# Shaping a minibinder against a CheY-like receiver domain

The binder covers a surface made of a helix, a neighboring strand and nearby loops on a CheY or CheY-like receiver domain from an unclassified Pseudomonas. It has 63 residues and faces the target with its second and third helices. All structures and outcomes here are computed predictions, plausible but not verified by measurement.

Target sequence: MHSLNVLIIEEHPAQVLHLHQALNACGVFNVRVAEGVTALAQALKGGWAPDIALVDSRCDRTLVGALLEYPPQMSLIVRGEGRASPLELKARKEGIRVLGTLPLQPATRPLHAMLEHYRQTTPRAPKG

Starting binder: SMKERLIRFLRRLIESDIDPSARQLFEFVLRYVEERDVSDEEAAELMELVKEEIRAYIKAKAQ

The two are predicted to dock like this:
Amino acid sequence: MHSLNVLIIEEHPAQVLHLHQALNACGVFNVRVAEGVTALAQALKGGWAPDIALVDSRCDRTLVGALLEYPPQMSLIVRGEGRASPLELKARKEGIRVLGTLPLQPATRPLHAMLEHYRQTTPRAPKG
Amino acid sequence: SMKERLIRFLRRLIESDIDPSARQLFEFVLRYVEERDVSDEEAAELMELVKEEIRAYIKAKAQ
Repeated sequence: MHSLNVLIIEEHPAQVLHLHQALNACGVFNVRVAEGVTALAQALKGGWAPDIALVDSRCDRTLVGALLEYPPQMSLIVRGEGRASPLELKARKEGIRVLGTLPLQPATRPLHAMLEHYRQTTPRAPKG
Repeated sequence: SMKERLIRFLRRLIESDIDPSARQLFEFVLRYVEERDVSDEEAAELMELVKEEIRAYIKAKAQ
């Protein structure tokens, strides 16, 4: 868990702070946040590549569109009430894996289970 | 006001010796609060969440 790079795509700070705490409780500490296209570009600088993006299904489509142009090695977790069909469909069309859907404020255990599923089903590169 | 207290608190955290990931998080919260008409109730909620983050951050670093 500690080696996972997780990107939070979220515009509301209370949601970001809750997610960040839940990720830390799961043992994930390599976390970056992007609330807009400029912040997204900044977060991806320096060769930092997300393994997983946690995407609020309500985020602006321009931000989501910019995210989906990045490499398909990233997996998505969609957050929202019900399925984010347009986001999920577009991601799958671009060849991006969607691990599943969580509530906007997920409990730690469901989040941990989904992260563990990712680790168990995703080949890891050897050392650095 | 609570908004003003939150802004000062966030600026202090950002200037302190914290890792870049935590700094980026607090910089995001600061941008949001400075760019929006945040009520004192909302600022109080964010203050408590920021304090919770610091507590969790300190605990994780102590391991």

Each design is made from the running best, initially the starting binder, and compared with it. Mutations are always in the binder.

## F to R at position 28

Problem: F28, in the second helix, rests against target H12, P13, V16, V33 and E35. What is your verdict on arginine here: a help, a hindrance or neither?

Solution: A large predicted hindrance. The binder no longer has a reliable placement. Burying a charge among largely nonpolar groups probably costs more than E35 can repay.

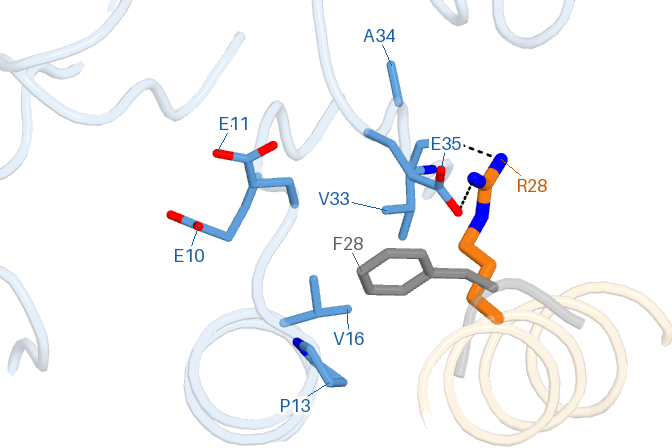
F to R at position 28 near target P13, V16, V33 and E35, with the old side chain gray, the new one orange and target residues blue. The close-ups each come from a single predicted structure, whose polar contacts are dashed; only those that persist from model to model count as bonds in the text.

## L to F at position 49

Problem: L49, in the third helix, meets target A14, L17 and H18. What is phenylalanine likely to do to binding?

Solution: Likely diminish it. The ring keeps only L17, and binder L46 loses target A14. Although binder R36 gains a salt bridge to target E11, the rigid ring seems to fit less well than leucine.

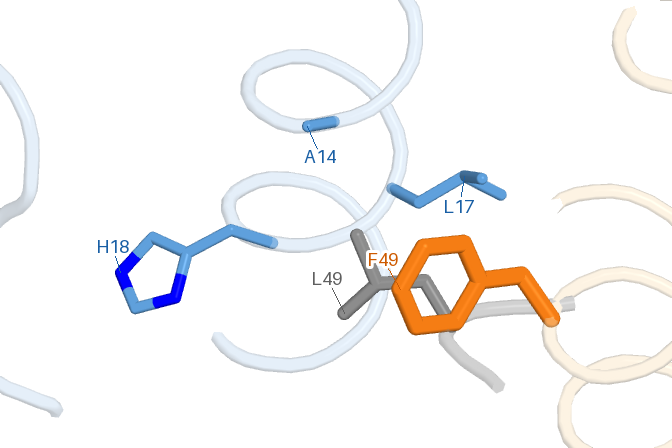
L to F at position 49, with target A14, L17 and H18.

## E to R at position 53

Problem: E53, in the third helix, lies against target L17 and H20 and hydrogen-bonds to H20 and the Q21 backbone. Up, down or flat: binding with arginine?

Solution: Up, in the prediction, and this becomes the running best. R53 lies along target L17, H20 and Q21 and hydrogen-bonds to N24. Its long stem and polar tip may suit this mixed surface.

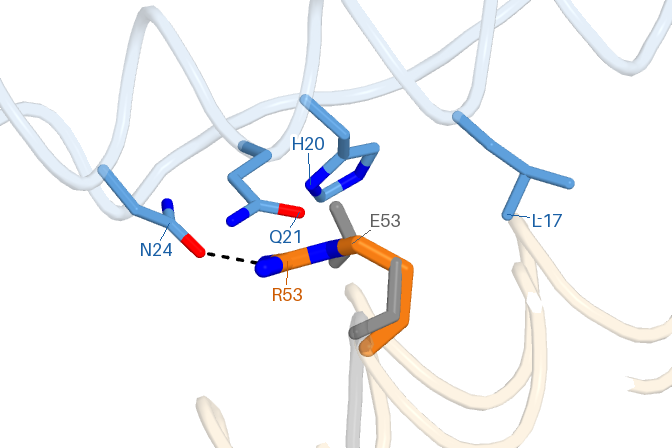
E to R at position 53, with target L17, H20, Q21 and N24.

## R to M at position 31

Problem: R31, in the second helix, forms a salt bridge with target E35. If the binder carried methionine here, would binding get stronger?

Solution: No, it is predicted to weaken greatly. M31 finds no lasting partner on the target. An uncharged side chain cannot replace the salt bridge, which probably explains the drop.

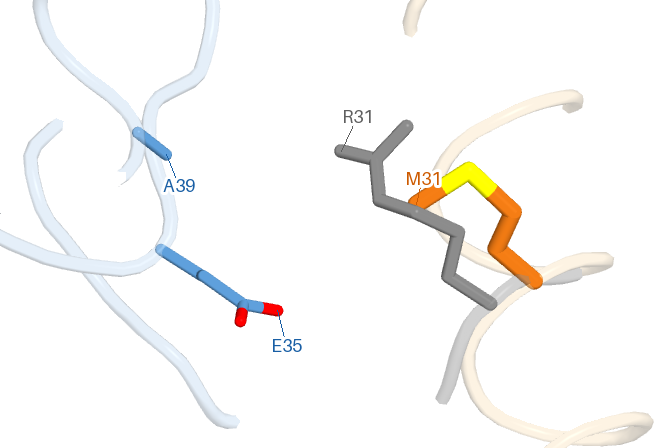
R to M at position 31, with target E35 and A39.

## L to A at position 25

Problem: L25, in the second helix, sits against target L17 and H20. Is alanine a help, a hindrance or neither?

Solution: A predicted hindrance. A25 keeps only H20. Binder F26 picks up target L17, but binder S21 loses its hydrogen bond to the target V31 backbone. In this setting, the lost nonpolar bulk seems poorly compensated.

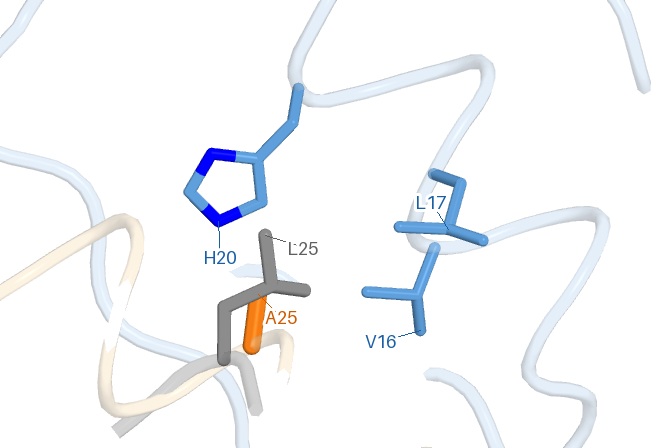
L to A at position 25, with target V16, L17 and H20.

## R to Y at position 36

Problem: R36, in a binder loop, only grazes target E11. What is tyrosine likely to do to binding?

Solution: Likely diminish it. Y36 has no consistent contact with the target. So faint an original contact explains little, though a positive charge near E11 may help from a distance.

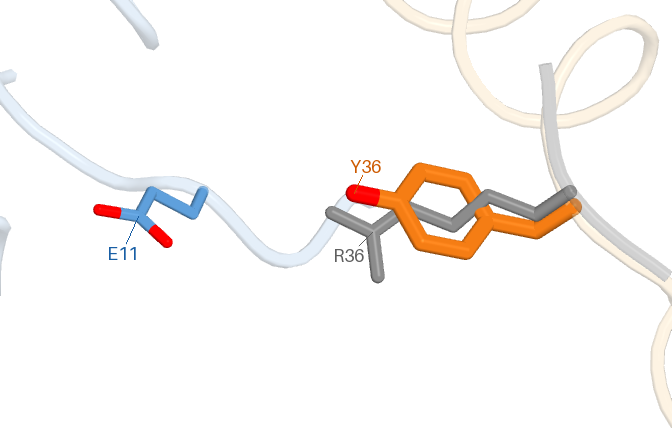
R to Y at position 36, with target E11.

## A to M at position 22, L to A at position 25, K to R at position 61

Problem: In the second helix, A22 has no lasting target contact, while L25 meets target L17 and H20. K61, in the third, also lacks a partner. Up, down or flat: binding with methionine, alanine and arginine, respectively?

Solution: Up, as modelled, and all three mutations enter the running best. M22 brushes target H20, A25 skims V16, H20 and V33, and R61 reaches F29. Binder F26, A56 and Y57 gain target L17, Q21 and F29, respectively. Alanine alone was unfavorable, so the gain apparently needs one or both companions, whose effects cannot be separated.

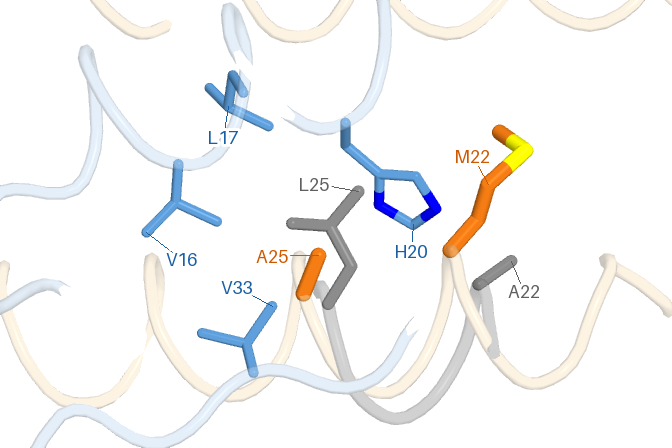
L to A at position 25 and A to M at position 22, with target V16, L17, H20 and V33.

## F to V at position 28

Problem: F28 now touches target E11, H12, P13, V16 and E35. If the binder carried valine here, would binding get stronger?

Solution: Yes, it is predicted to, and this becomes the running best. V28 meets target V33 and E35. Binder S21 gives up a hydrogen bond to the target F29 backbone but bonds to H20, against which binder A25 also settles. The smaller side chain may let the helix seat better.

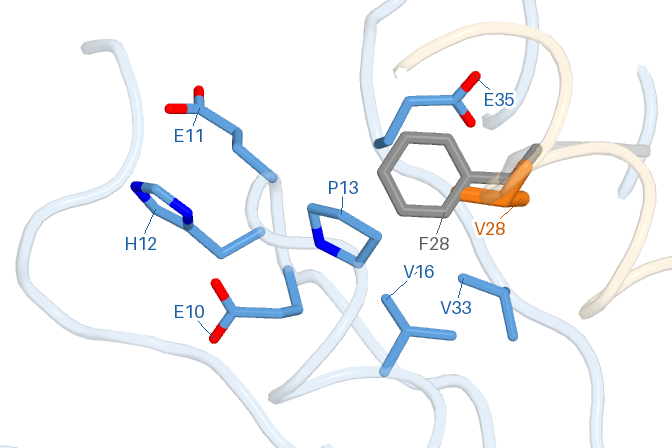
F to V at position 28, with target P13, V16, V33 and E35.

## Y to L at position 32

Problem: Y32, in the second helix, leans on target P13. What is your verdict on leucine: a help, a hindrance or neither?

Solution: Neither, really, in the prediction, so tyrosine stays. L32 touches target E11, P13 and E35, but binder A56 loses target Q21, and binder Y57 and R61 lose F29. Gains and losses may cancel.

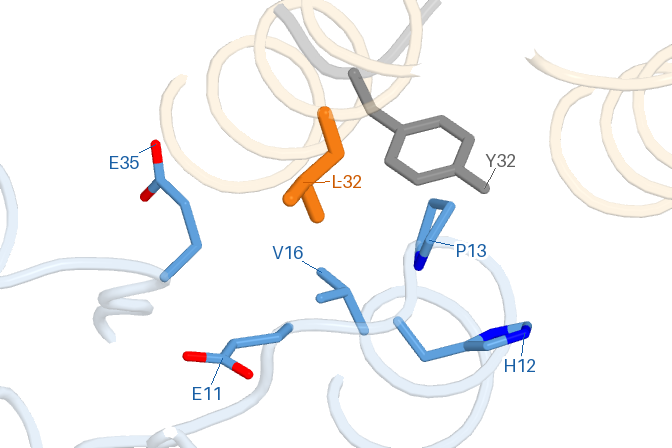
Y to L at position 32, with target E11, P13 and E35.

## S to V at position 21

Problem: S21, in the second helix, hydrogen-bonds to target H20 and the V31 backbone. What is valine likely to do to binding?

Solution: Likely diminish it. The valine rests against target V31, but the hydrogen bonds vanish and binder A25 leaves target H20. Nonpolar contact seems a poor substitute for serine's hydroxyl.

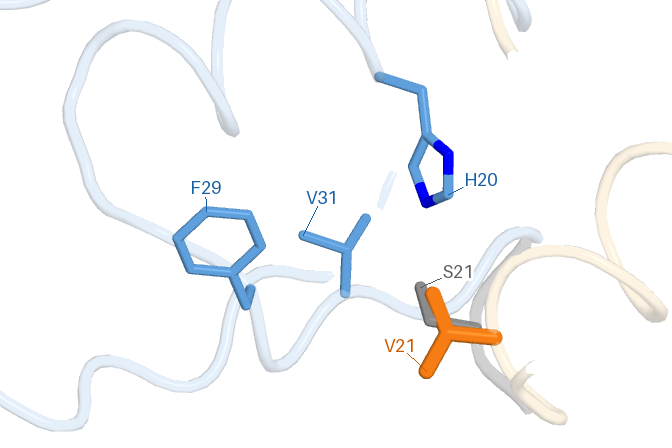
S to V at position 21, with target H20, F29 and V31.

## V to I at position 28

Problem: V28 nestles against target V33 and E35. Up, down or flat: binding with isoleucine?

Solution: Far down, as computed. I28 keeps those partners, but binder S21 loses its backbone bond to target H20 and its bond to the V31 backbone, and binder A25 loses H20. The extra carbon may shift the helix. Since the larger phenylalanine was accommodated, shape probably matters as well as size.

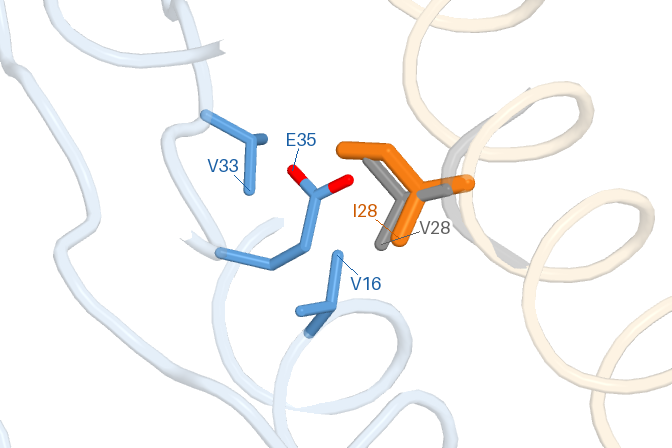
V to I at position 28, with target V16, V33 and E35.

## Q to N at position 24, R to N at position 53, Y to F at position 57

Problem: Q24, in the second helix, touches target V33 and hydrogen-bonds to its backbone. In the third, R53 spans target L17, H20, Q21 and N24, and Y57 meets F29. With asparagine, asparagine and phenylalanine, respectively, would binding get stronger?

Solution: No, predicted binding stays about the same, and none is kept. Binder N24 retains the backbone bond, N53 bonds to the target L17 backbone, and F57 still meets F29. These similar or substitute contacts may suffice, although binder S21 loses hydrogen bonds.

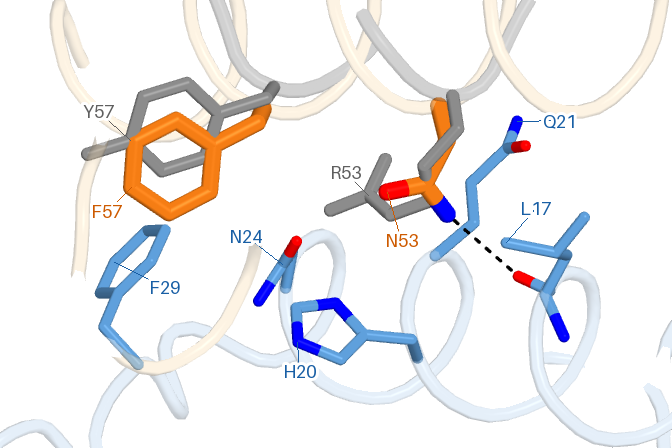
R to N at position 53 and Y to F at position 57, with target L17, H20, Q21, N24 and F29.

## A to R at position 25

Problem: A25 sits against target H20. Is arginine a help, a hindrance or neither?

Solution: A large predicted hindrance. The model cannot place the binder with confidence. A long, charged side chain probably has no suitable room beside target V16, H20 and V33.

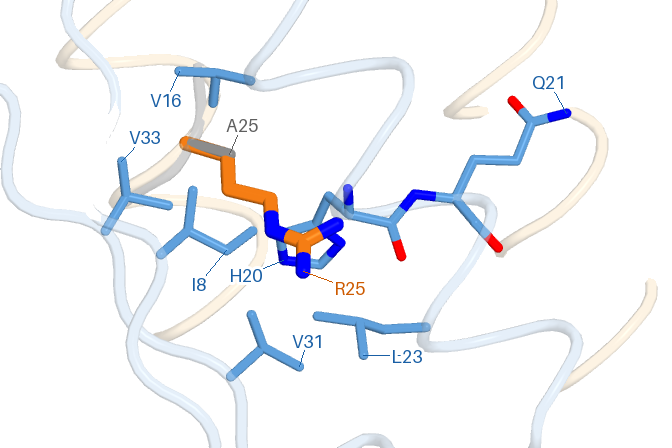
A to R at position 25, laid onto the earlier design's pose, with target V16, H20, V31 and V33.

## M to G at position 22

Problem: M22 makes only light contact with target H20. What is glycine likely to do to binding?

Solution: Likely diminish it greatly. G22 still grazes H20, but binder S21 loses hydrogen bonds to target H20 and V31, and binder Q24 no longer rests against V33. Flexible glycine may loosen the helix that positions them.

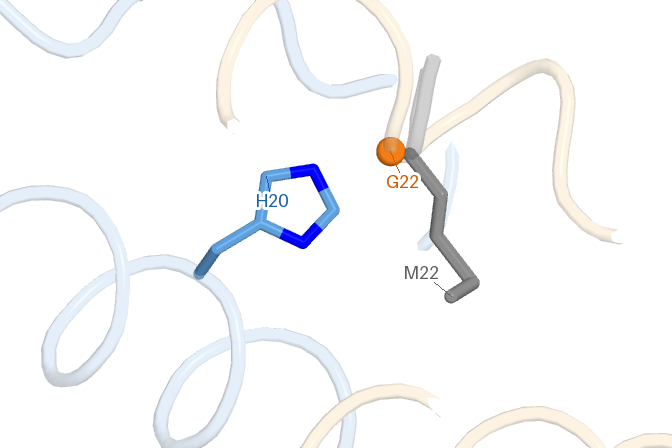
M to G at position 22, with target H20.

## R to E at position 53

Problem: R53 lies along target L17, H20 and Q21 and hydrogen-bonds to H20 and N24. Up, down or flat: binding with glutamate restored?

Solution: Flat, as predicted, so arginine stays. E53 bonds to H20 and touches Q21, while binder L49 gains target L17 and a backbone hydrogen bond to Q21. Arginine's earlier advantage evidently depends on the surrounding residues.

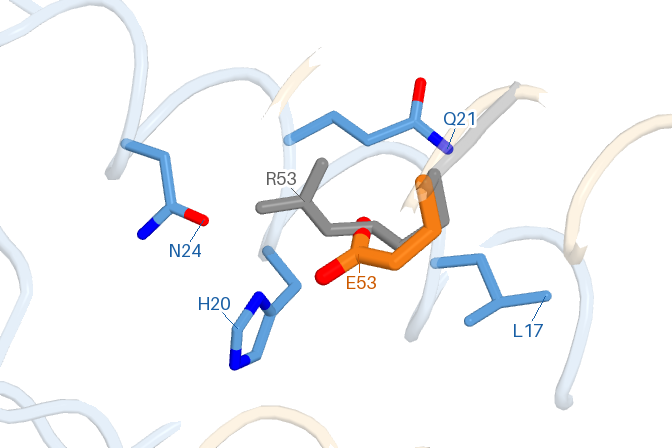
R to E at position 53, with target L17, H20, Q21 and N24.

## V to N at position 28

Problem: V28 contacts target V33 and E35. If the binder carried asparagine here, would binding get stronger?

Solution: No, it is expected to weaken sharply. N28 hydrogen-bonds to E35 but leaves V33, and binder S21 and A25 lose the same contacts as with isoleucine. A polar amide seems unable to reproduce valine's nonpolar fit.

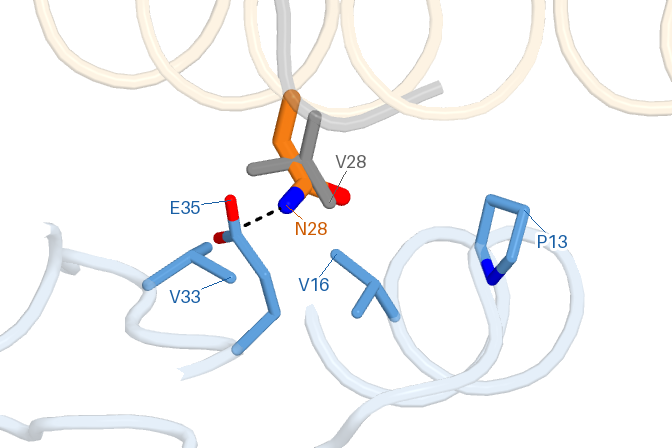
V to N at position 28, with target P13, V16, V33 and E35.

## R to Q at position 53, A to Q at position 56, Y to W at position 57

Problem: Along the third helix, R53 spans target L17, H20, Q21 and N24, A56 meets Q21, and Y57 meets F29. Are glutamine, glutamine and tryptophan, respectively, a help, a hindrance or neither?

Solution: Together, a predicted hindrance. Q53 hydrogen-bonds to target H20, Q21 and N24, and Q56 keeps Q21, but W57 loses F29 and binder A25 loses H20. Those losses may outweigh the new bonds, though no single mutation can be blamed.

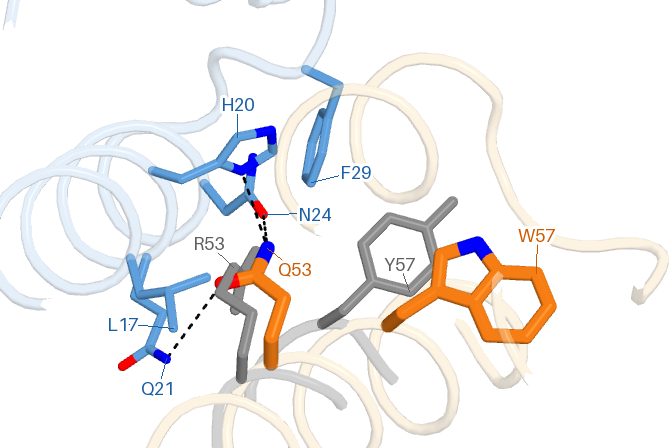
R to Q at position 53 and Y to W at position 57, with target L17, H20, Q21, N24 and F29.

## R to N at position 53

Problem: R53 stretches from target L17 past H20 and Q21 to N24. What is asparagine alone likely to do to binding?

Solution: Likely almost nothing, so arginine stays. N53 touches target L17 and hydrogen-bonds to its backbone, and binder L49 also gains L17. These contacts may make up for the shorter reach.

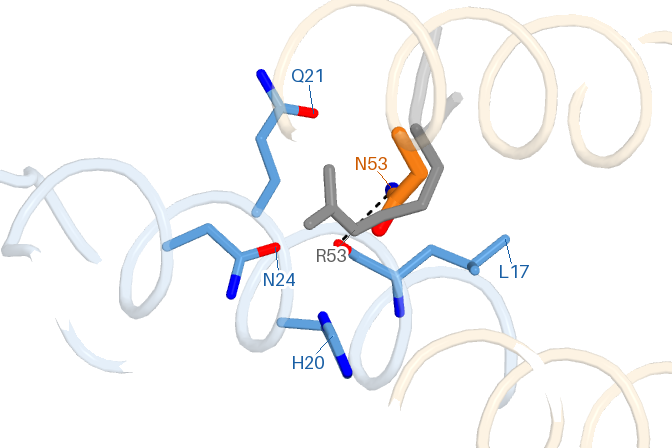
R to N at position 53, with target L17, H20, Q21 and N24.

## The best design

The overall best carries A to M at position 22, L to A at position 25, F to V at position 28, E to R at position 53 and K to R at position 61. Its interface is confidently modelled, and its predicted binding is far better than the starting binder's.

Final binder: SMKERLIRFLRRLIESDIDPSMRQAFEVVLRYVEERDVSDEEAAELMELVKERIRAYIKARAQ

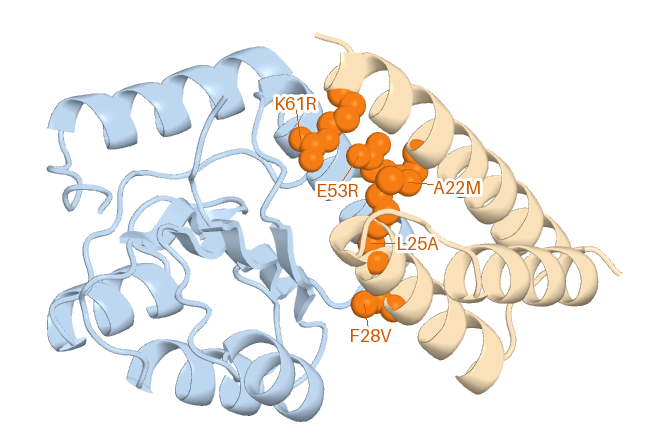
The whole final complex, with the target pale blue, the binder pale orange and side chains that differ from the start as orange spheres.

## What this target wants

On the binder's second helix, the predictions favor serine at 21 and an amide at 24 for hydrogen bonds to the target's V31 and V33 backbone, valine at 28 against target V33, and arginine at 31 opposite target E35. Alanine at 25 is favored only in combination, here with M22 and R61. Arginine is also preferred at loop position 36.

Nonpolar binder residues F26, V29, L46 and L49 cover target P13, A14 and L17, while binder Y57, A60 and R61 gather around target F29. Position 32 accepts tyrosine or leucine, and in the final setting 53 accepts arginine, glutamate or asparagine.

The predictions argue against arginine at 25 or 28, isoleucine or asparagine at 28, glycine at 22, valine at 21, phenylalanine at 49 and loss of the charge at 31.